The target is the UPF0235 protein ENJ00_10210 from Planctomycetota, or possibly one domain of it.

Target sequence: MSPIEPTDGGVLIRIKAVPGAKREQIAGRLGDRLKVKVSAPPEAGKANKAICAIIAKQLAVKSAAVEVIKGMSNPEKTIRVLGISAEVARDRLGLGEESA

The binding site spans a loop, neighbouring strands and helices, and mixes charged side chains with hydrophobic ones. The binder is a nanobody, numbered sequentially along its chain, like the target, rather than by an antibody scheme.

Starting binder: DVQLVESGGGSVQAGGSLRLSCAASGKIYRIRTMGWFRQAPGKEREGVAAGGTRDGDTYYADSVKGRFTVSLDNAENTVYLQMNSLKPEDTALYYCAASRLVITSDIEAEDFHYWGQGTQVTVSS

Predicted starting complex, target first:
Amino acid sequence: MSPIEPTDGGVLIRIKAVPGAKREQIAGRLGDRLKVKVSAPPEAGKANKAICAIIAKQLAVKSAAVEVIKGMSNPEKTIRVLGISAEVARDRLGLGEESA
Amino acid sequence: DVQLVESGGGSVQAGGSLRLSCAASGKIYRIRTMGWFRQAPGKEREGVAAGGTRDGDTYYADSVKGRFTVSLDNAENTVYLQMNSLKPEDTALYYCAASRLVITSDIEAEDFHYWGQGTQVTVSS
């Protein structure tokens, strides 16, 4: 199952937040989730804001387009990203060739 | 679909300098980070330095800070490694690498998608 699901107006991205990093870092795929290393505890709201920021930077979208919609207090989160297609999101996240 | 070609390796005496180059070709618009790894005989490949192709931020292993400088020429799609004050411990096969991901702190091989063939650097005392 892909970490990325198309939705109306954008995509949903399933992620797994992994603690212990100095800075937020997208770190490839972990099963059906995109691994995201975080500096704050994955359960904290601070981690959610930082995750959305690194995803926005990676995908070249505005911060306002990126939001945690599921798993606010859980390491396993779902992120909604507006204004981007699933194909473009996969490519920019380094997943495009692997999903074939 | 991205090819990386290193050059600039060679032999120098301790205290000397070398400059490595790596030219990227193909679907280079996918590259968000370019950098350098090295592998000495009997050791694991380790991250040396990396730079962001969009933001220009640079990152270094502690063992090379102050001695090595990574730089990117986006017009030529080339990353450089200027190596000063070389030590025998710097002897290794140096690999150019590129990633589709923004790399912010840790230079880990699992996060890089494209690799060059490597260029040998030998530092003699």

At the outset, the binder's CDR3 loop (including positions 100 to 111) makes most of the contacts, supported by CDR1 (29 to 32) and CDR2 (54 to 59). Each candidate is made from, and compared with, the best design so far, called the parent. Every structure and binding effect here is computed, and none is measured.

## Candidate 1: Leu101Glu

The binder's Leu101 rests against the target's Ile26 and Leu93. With Leu101Glu, the binder is predicted to bind less avidly. The model cannot place it reliably on the target, probably because a carboxylate is costly to bury between hydrophobic side chains. The starting design remains the parent.

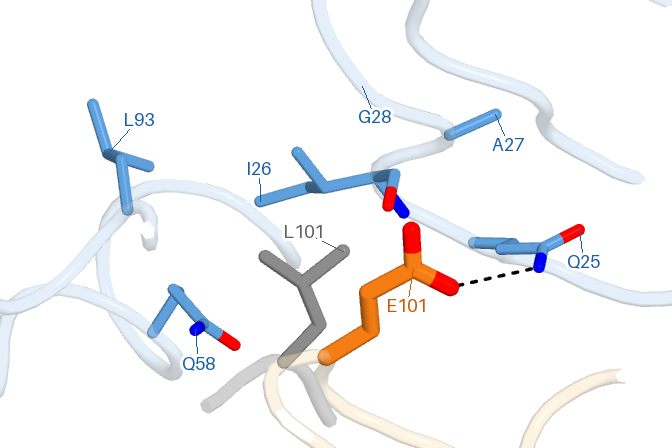
Leu101Glu near the target's Ile26 and Leu93, with the old side chain gray, the new one orange and target residues blue. The close-ups each come from a single predicted structure, whose polar contacts are dashed; only those that persist from model to model count as bonds in the text.

## Candidate 2: Arg32His and Glu108Asp

The binder's Arg32 hydrogen-bonds to the backbone of the target's Lys57 and Gln58, while its Glu108 forms a salt bridge with the target's Lys37. Arg32His and Glu108Asp together yield a looser predicted binder, and both are dropped. No dependable binding position emerges. The shorter side chains may fall short of their partners, but neither can be blamed individually.

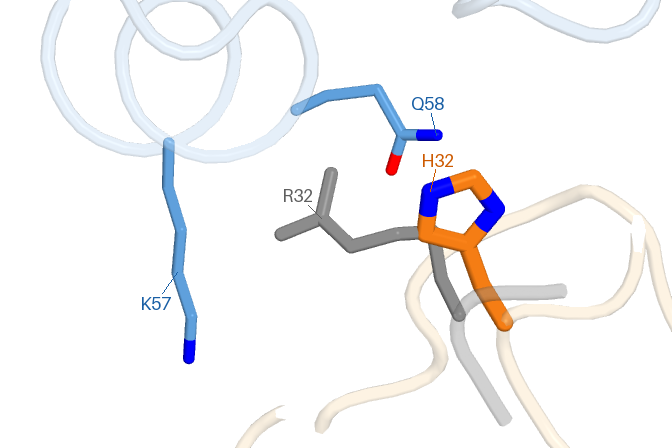
Arg32His beside the target's Lys57 and Gln58.

## Candidate 3: Arg100Lys and Leu101Tyr

The binder's Arg100 touches the target's Gly94 and hydrogen-bonds through its backbone to Gln58, and Leu101 lies against the target's Ile26 and Leu93. The computed affinity of the Arg100Lys, Leu101Tyr variant is higher, making it the parent.

Lys100 keeps the backbone bond but leaves Gly94. Tyr101 retains leucine's partners, reaches the target's Gly28 and Gln58, and hydrogen-bonds to the Leu93 backbone. Elsewhere, the binder's Thr104, Glu110 and Asp111 gain contacts with the target's Ile54, Lys37 and Gln25, respectively. The ring plausibly fills its site better, although this pair cannot apportion the credit.

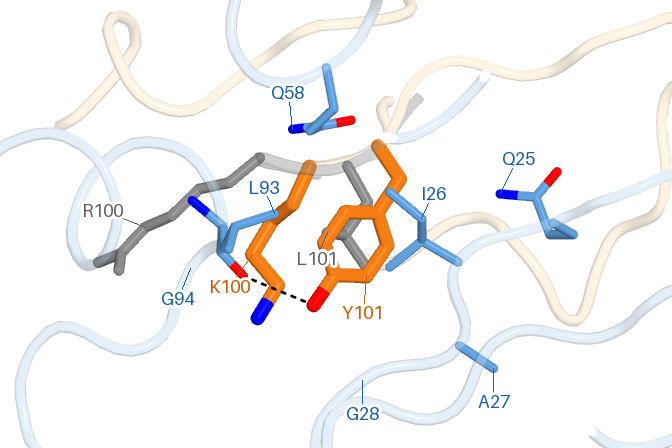
Arg100Lys and Leu101Tyr near the target's Ile26, Gly28, Gln58, Leu93 and Gly94.

## Candidate 4: Tyr101Asn

The binder's Tyr101 sits among the target's Ile26, Gly28, Gln58 and Leu93. With Tyr101Asn, the binder is expected to hold the target less tightly, so tyrosine stays. The placement becomes uncertain. Asparagine can hydrogen-bond, but is probably too small and polar to replace the ring.

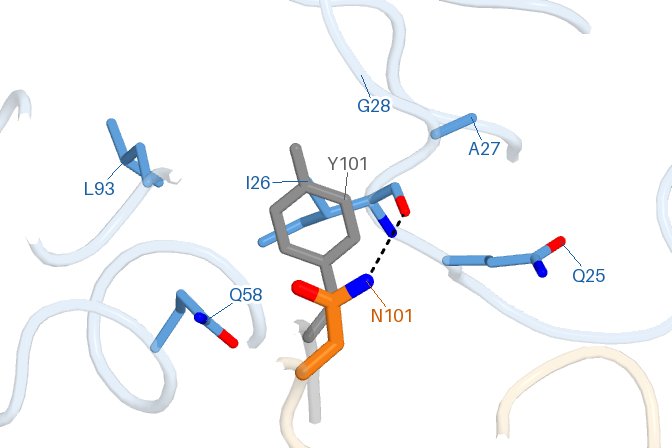
Tyr101Asn among the target's Ile26, Gly28, Gln58 and Leu93.

## Candidate 5: Glu108Phe

In this parent, the binder's Glu108 no longer has a lasting partner on the target. Glu108Phe yields a far tighter predicted binder, which becomes the parent.

Phe108 lies against the target's Lys22 and Arg23. The binder's Glu110 gains a salt bridge to Arg23 and its Ile103 a backbone hydrogen bond to the target's Lys57, while its Asp55 loses some packing against that lysine. Lysine and arginine offer long hydrocarbon stems as well as charged tips, so an aromatic ring likely finds a useful surface here.

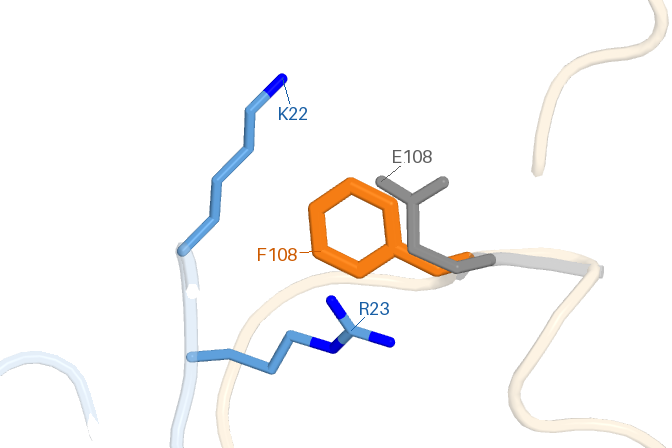
Glu108Phe beside the target's Lys22 and Arg23.

## Candidate 6: Asp55Met and Asp57Ser

The binder's Asp55 and Asp57 both form salt bridges with the target's Lys57. The modelled affinity of the Asp55Met, Asp57Ser variant is far lower, and the aspartates stay. No convincing complex is found. Removing both negative charges probably leaves the lysine poorly matched, though the separate effects are unknown.

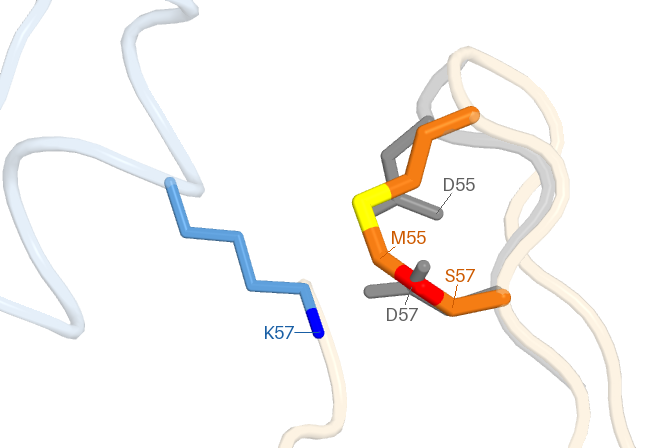
Asp55Met and Asp57Ser near the target's Lys57, with the variant laid onto the earlier design's pose.

## Candidate 7: Arg32Tyr

The binder's Arg32 now only grazes the target's Gln58 and Arg92. With Arg32Tyr, the binder is predicted to bind more avidly, and this becomes the parent.

Tyr32 settles against both residues. The binder's Tyr101 gains packing against the target's Leu93, while its Ile103 loses the backbone bond to Lys57. A neutral ring presumably offers a broad contact surface without putting a positive charge beside Arg92.

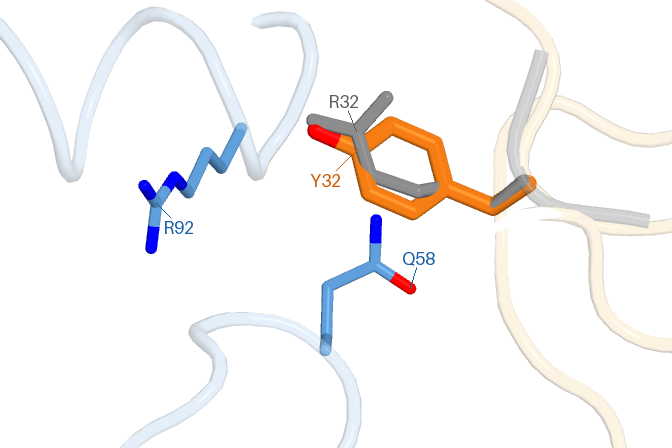
Arg32Tyr beside the target's Gln58 and Arg92.

## Candidate 8: Tyr32Gly

The binder's Tyr32 leans on the target's Gln58 and Arg92. Tyr32Gly yields a looser binder in the prediction and is discarded.

Gly32 makes no persistent contact. The binder's Arg54 now bonds to the Gln58 backbone and touches Arg92, bringing like charges together. The binder's Tyr101 and Phe108 lose packing against Leu93 and Lys22, respectively, and a salt bridge that the parent makes from Lys100 to the target's Glu98 disappears. Removing the charge at position 32 thus seems insufficient without the ring.

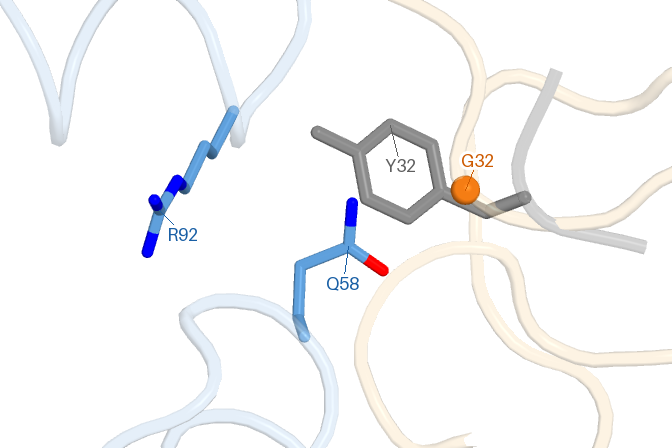
Tyr32Gly near the target's Gln58 and Arg92.

## Candidate 9: Tyr101Phe

Besides its ring contacts, the binder's Tyr101 hydrogen-bonds to the backbone of the target's Leu93. The predicted affinity of the Tyr101Phe variant is about the same, and the parent stands. Phe101 keeps the ring contacts and adds the target's Ala27, but that hydrogen bond and the Lys100 salt bridge go. The ring appears to matter more than the hydroxyl.

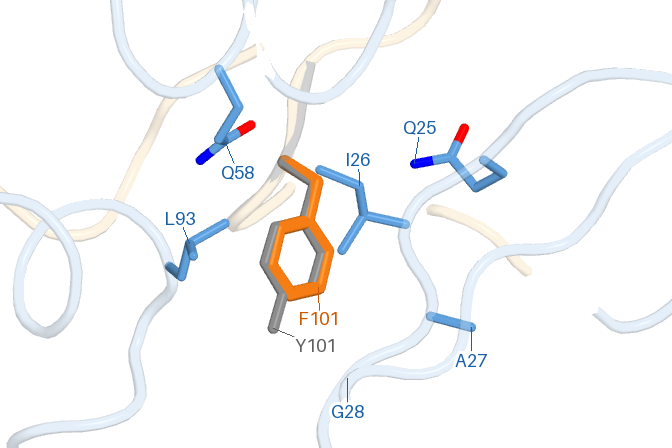
Tyr101Phe among the target's Ile26, Ala27, Gly28, Gln58 and Leu93.

## Candidate 10: Phe108Arg

The binder's Phe108 rests on the target's Lys22 and Arg23. With Phe108Arg, the binder is expected to bind far less avidly, so phenylalanine stays. Arg108 ends up near the target's Lys37. The binder's Glu110 and Asp111 lose their salt bridges to Arg23, and Lys100 loses its bridge too. Lost packing and repulsion from this positive surface probably both contribute.

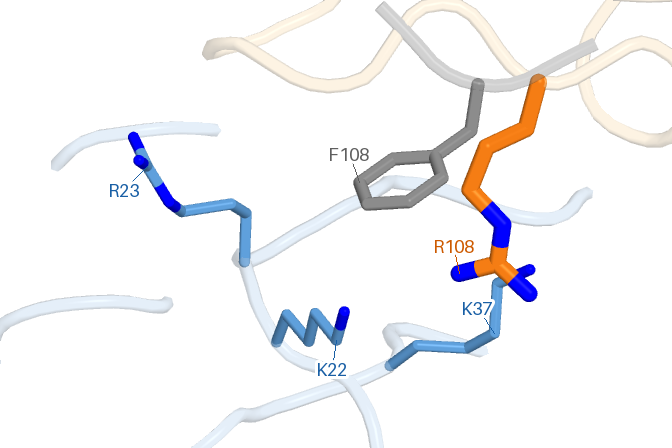
Phe108Arg near the target's Lys22, Arg23 and Lys37.

## Candidate 11: Tyr29Phe

The binder's Tyr29 just brushes the target's Glu97. Tyr29Phe yields a binder computed to be roughly equivalent to the parent, and is not adopted. Phe29 has no regular partner, suggesting that the hydroxyl contributes little. The Lys100 salt bridge again disappears at no evident cost.

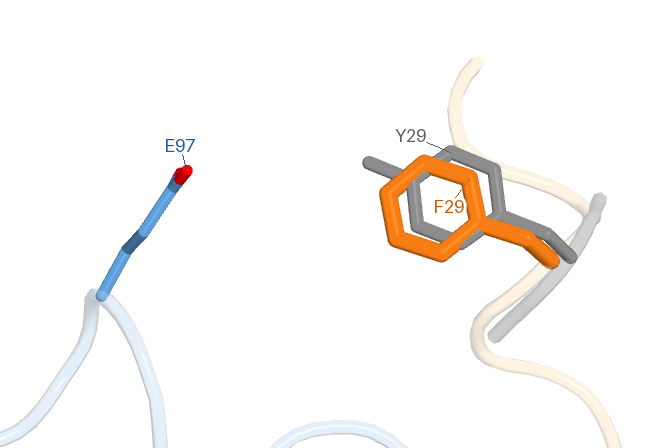
Tyr29Phe near the target's Glu97.

## Candidate 12: Tyr101Asn and Phe108Pro

The binder's Tyr101 occupies the target's patch around Ile26 and Leu93, and its Phe108 covers Lys22 and Arg23. The predicted affinity of the Tyr101Asn, Phe108Pro variant is far lower, and both rings stay. The model finds no trustworthy arrangement. Asparagine was already unfavorable alone, and proline may add to the damage by removing another ring and constraining the loop.

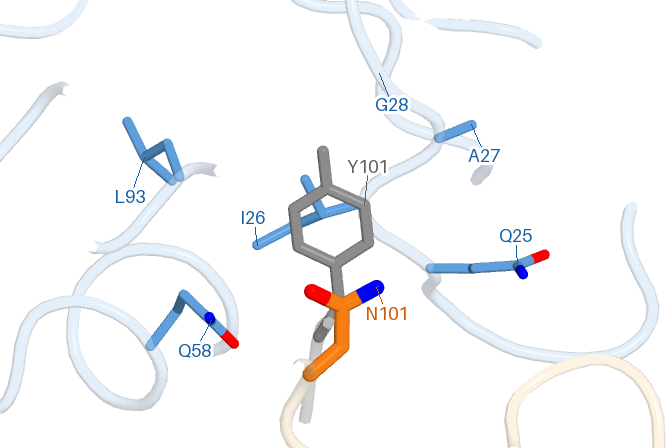
Tyr101Asn among the target's Ile26, Gly28, Gln58 and Leu93.

## Candidate 13: Tyr101Leu

The binder's Tyr101 spans the target's Ile26, Gly28, Gln58 and Leu93, where the starting design had leucine. With Tyr101Leu, the binder is predicted to bind far less avidly, and the reversion is dropped. It cannot be positioned with confidence, although the starting design could accommodate leucine. In this parent, hydrophobicity alone seems inadequate without a ring's breadth.

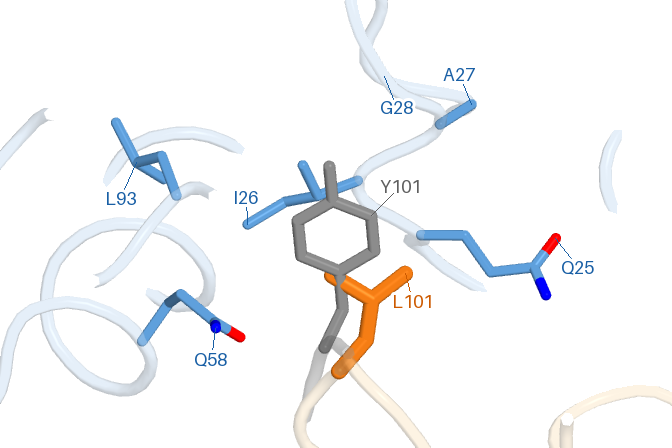
Tyr101Leu among the target's Ile26, Gly28, Gln58 and Leu93.

## Candidate 14: Ile103Leu

The binder's Ile103 makes only glancing contact with the target's Gln25 and Lys57. Ile103Leu yields a binder predicted to match the parent, which is retained. Leu103 makes a backbone hydrogen bond to Lys57, as isoleucine did in an earlier parent. Either isomer seems adequate at this lightly engaged position.

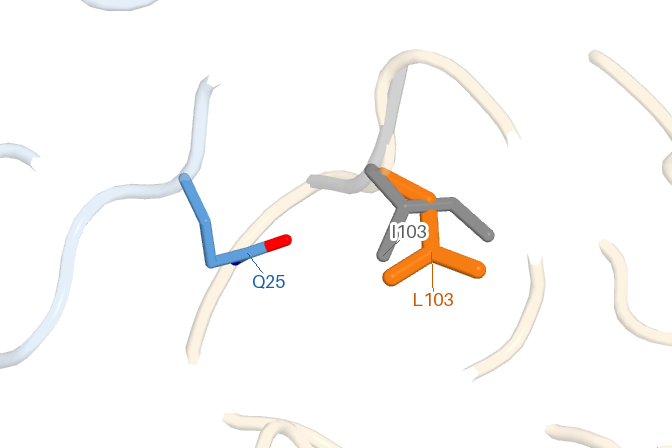
Ile103Leu beside the target's Gln25.

## Candidate 15: Arg30Tyr and Ile103Thr

The binder's Arg30 forms a salt bridge with the target's Glu97, while its Ile103 skims Gln25 and Lys57. The computed affinity of the Arg30Tyr, Ile103Thr variant is far lower, and neither mutation is kept.

Tyr30 scarcely reaches the target's Asp91, Thr103 makes a backbone bond to Lys57, and the binder's Glu110 loses its bridge to Arg23. Removing a positive charge from beside an acidic patch is a plausible cause, but threonine may share responsibility.

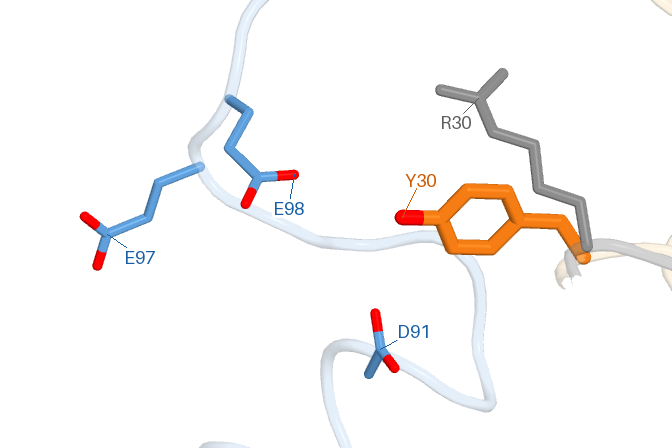
Arg30Tyr near the target's Asp91, Glu97 and Glu98.

## Candidate 16: Tyr59His and Tyr101Trp

The binder's Tyr59 lightly touches the target's Lys57, and its Tyr101 fills the patch around Ile26 and Leu93. With Tyr59His and Tyr101Trp, the binder is expected to bind far less avidly, so both tyrosines stay.

His59 has no stable contact. Trp101 keeps the hydrogen bond to the Leu93 backbone and reaches the target's Ala27, but stops packing against Leu93, and the Lys100 bridge goes. Tryptophan may be too bulky, although the histidine confounds that reading.

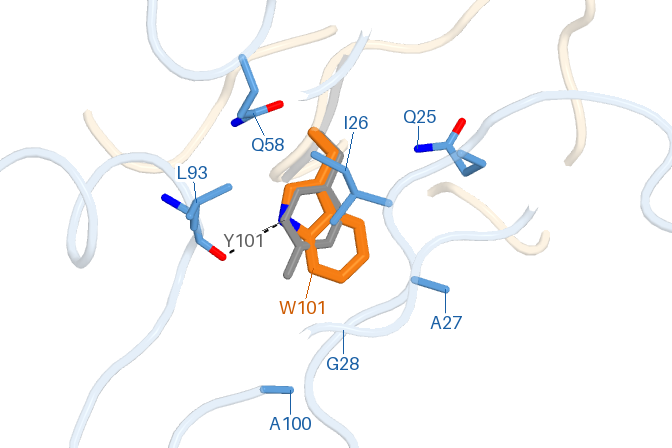
Tyr101Trp near the target's Ile26, Ala27, Gly28, Gln58 and Leu93.

## Candidate 17: Asp57Glu

The binder's Asp57 pairs with the target's Lys57. Asp57Glu yields a binder of about equal predicted strength and is not carried forward. Glu57 holds no consistent contact, while the binder's Ile103 regains its backbone bond to Lys57. This salt bridge may be dispensable while Asp55 and the overall negative charge remain.

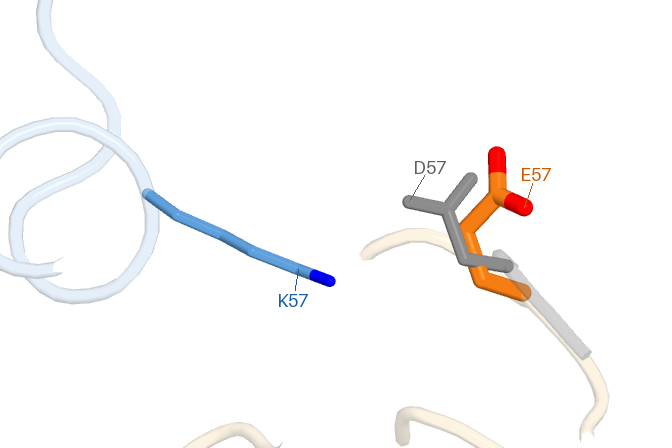
Asp57Glu near the target's Lys57.

## Candidate 18: Tyr59Leu

The binder's Tyr59 has only marginal contact with the target's Lys57. The modelled affinity of the Tyr59Leu variant is lower, leaving the parent unchanged. Leu59 has no lasting partner and the Lys100 bridge is lost. Since harmless mutations also lose that bridge, the contacts do not explain this result.

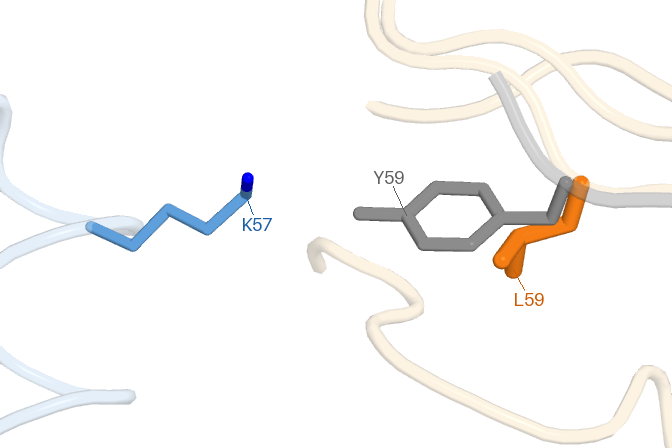
Tyr59Leu near the target's Lys57.

## Candidate 19: Tyr32Val

The binder's Tyr32 lies against the target's Gln58 and Arg92. With Tyr32Val, the binder is predicted to bind far less avidly, and tyrosine stays.

Val32 hardly reaches Gln58, and the binder's Arg54 engages Gln58 and Arg92, as it did with glycine. The binder's Tyr101 loses both packing and its hydrogen bond at Leu93, and the Lys100 bridge goes. Valine is probably too short for the gap, and the ring at 32 may also help seat Tyr101.

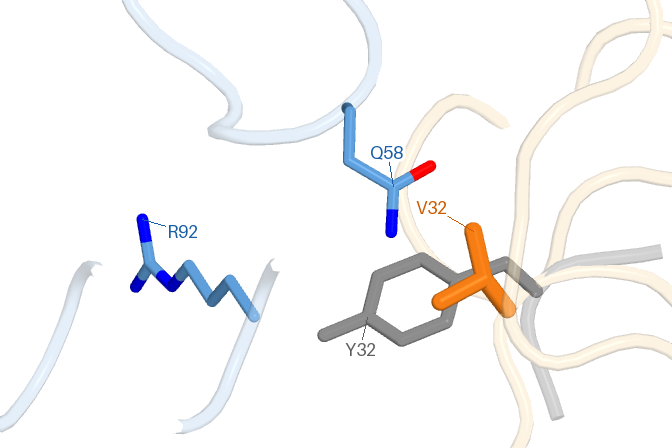
Tyr32Val near the target's Gln58 and Arg92.

## What this target wants

The best design is candidate 7, carrying Arg32Tyr, Arg100Lys, Leu101Tyr and Glu108Phe. It is predicted to bind far more strongly than the starting design, with a confidently modelled interface.

Final binder: DVQLVESGGGSVQAGGSLRLSCAASGKIYRIYTMGWFRQAPGKEREGVAAGGTRDGDTYYADSVKGRFTVSLDNAENTVYLQMNSLKPEDTALYYCAASKYVITSDIFAEDFHYWGQGTQVTVSS

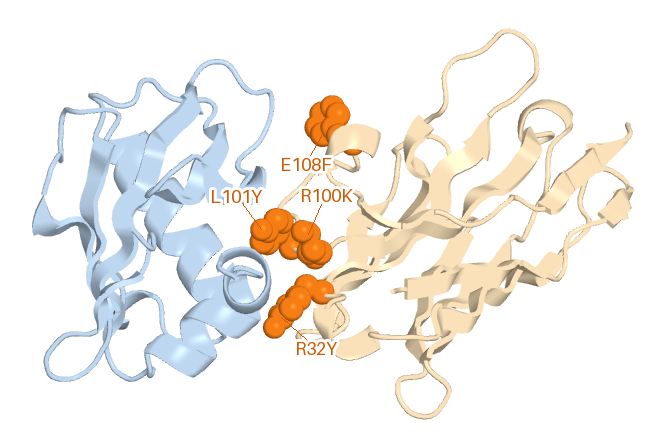
The whole final complex, with the target pale blue, the binder pale orange and side chains that differ from the start as orange spheres.

The predictions favor aromatic rings at binder positions 32, 101 and 108. Position 101 suits tyrosine or phenylalanine against the target's Ile26, Gly28, Gln58 and Leu93. Position 32 suits tyrosine against Gln58 and Arg92, and position 108 suits phenylalanine against Lys22 and Arg23.

Around the rings, the modelled interface matches charges: the binder's Arg30 with the target's Glu97, its Asp55 and Asp57 with Lys57, and its Glu110 and Asp111 with Arg23. Lys100 also pairs with the target's Glu98, though that bridge seems expendable. The binder's Val102 and Thr104, never mutated, add packing against the target's Ile54 and hydrogen bonds involving the main chain. Positions 29, 57 and 103 tolerate conservative mutations.

The predictions disfavor glutamate, asparagine or leucine at 101, small side chains at 32, arginine at 108 and leucine at 59. On the weaker evidence of paired mutations, they also argue against tryptophan at 101, losing Arg30, or removing both acids that face the target's Lys57.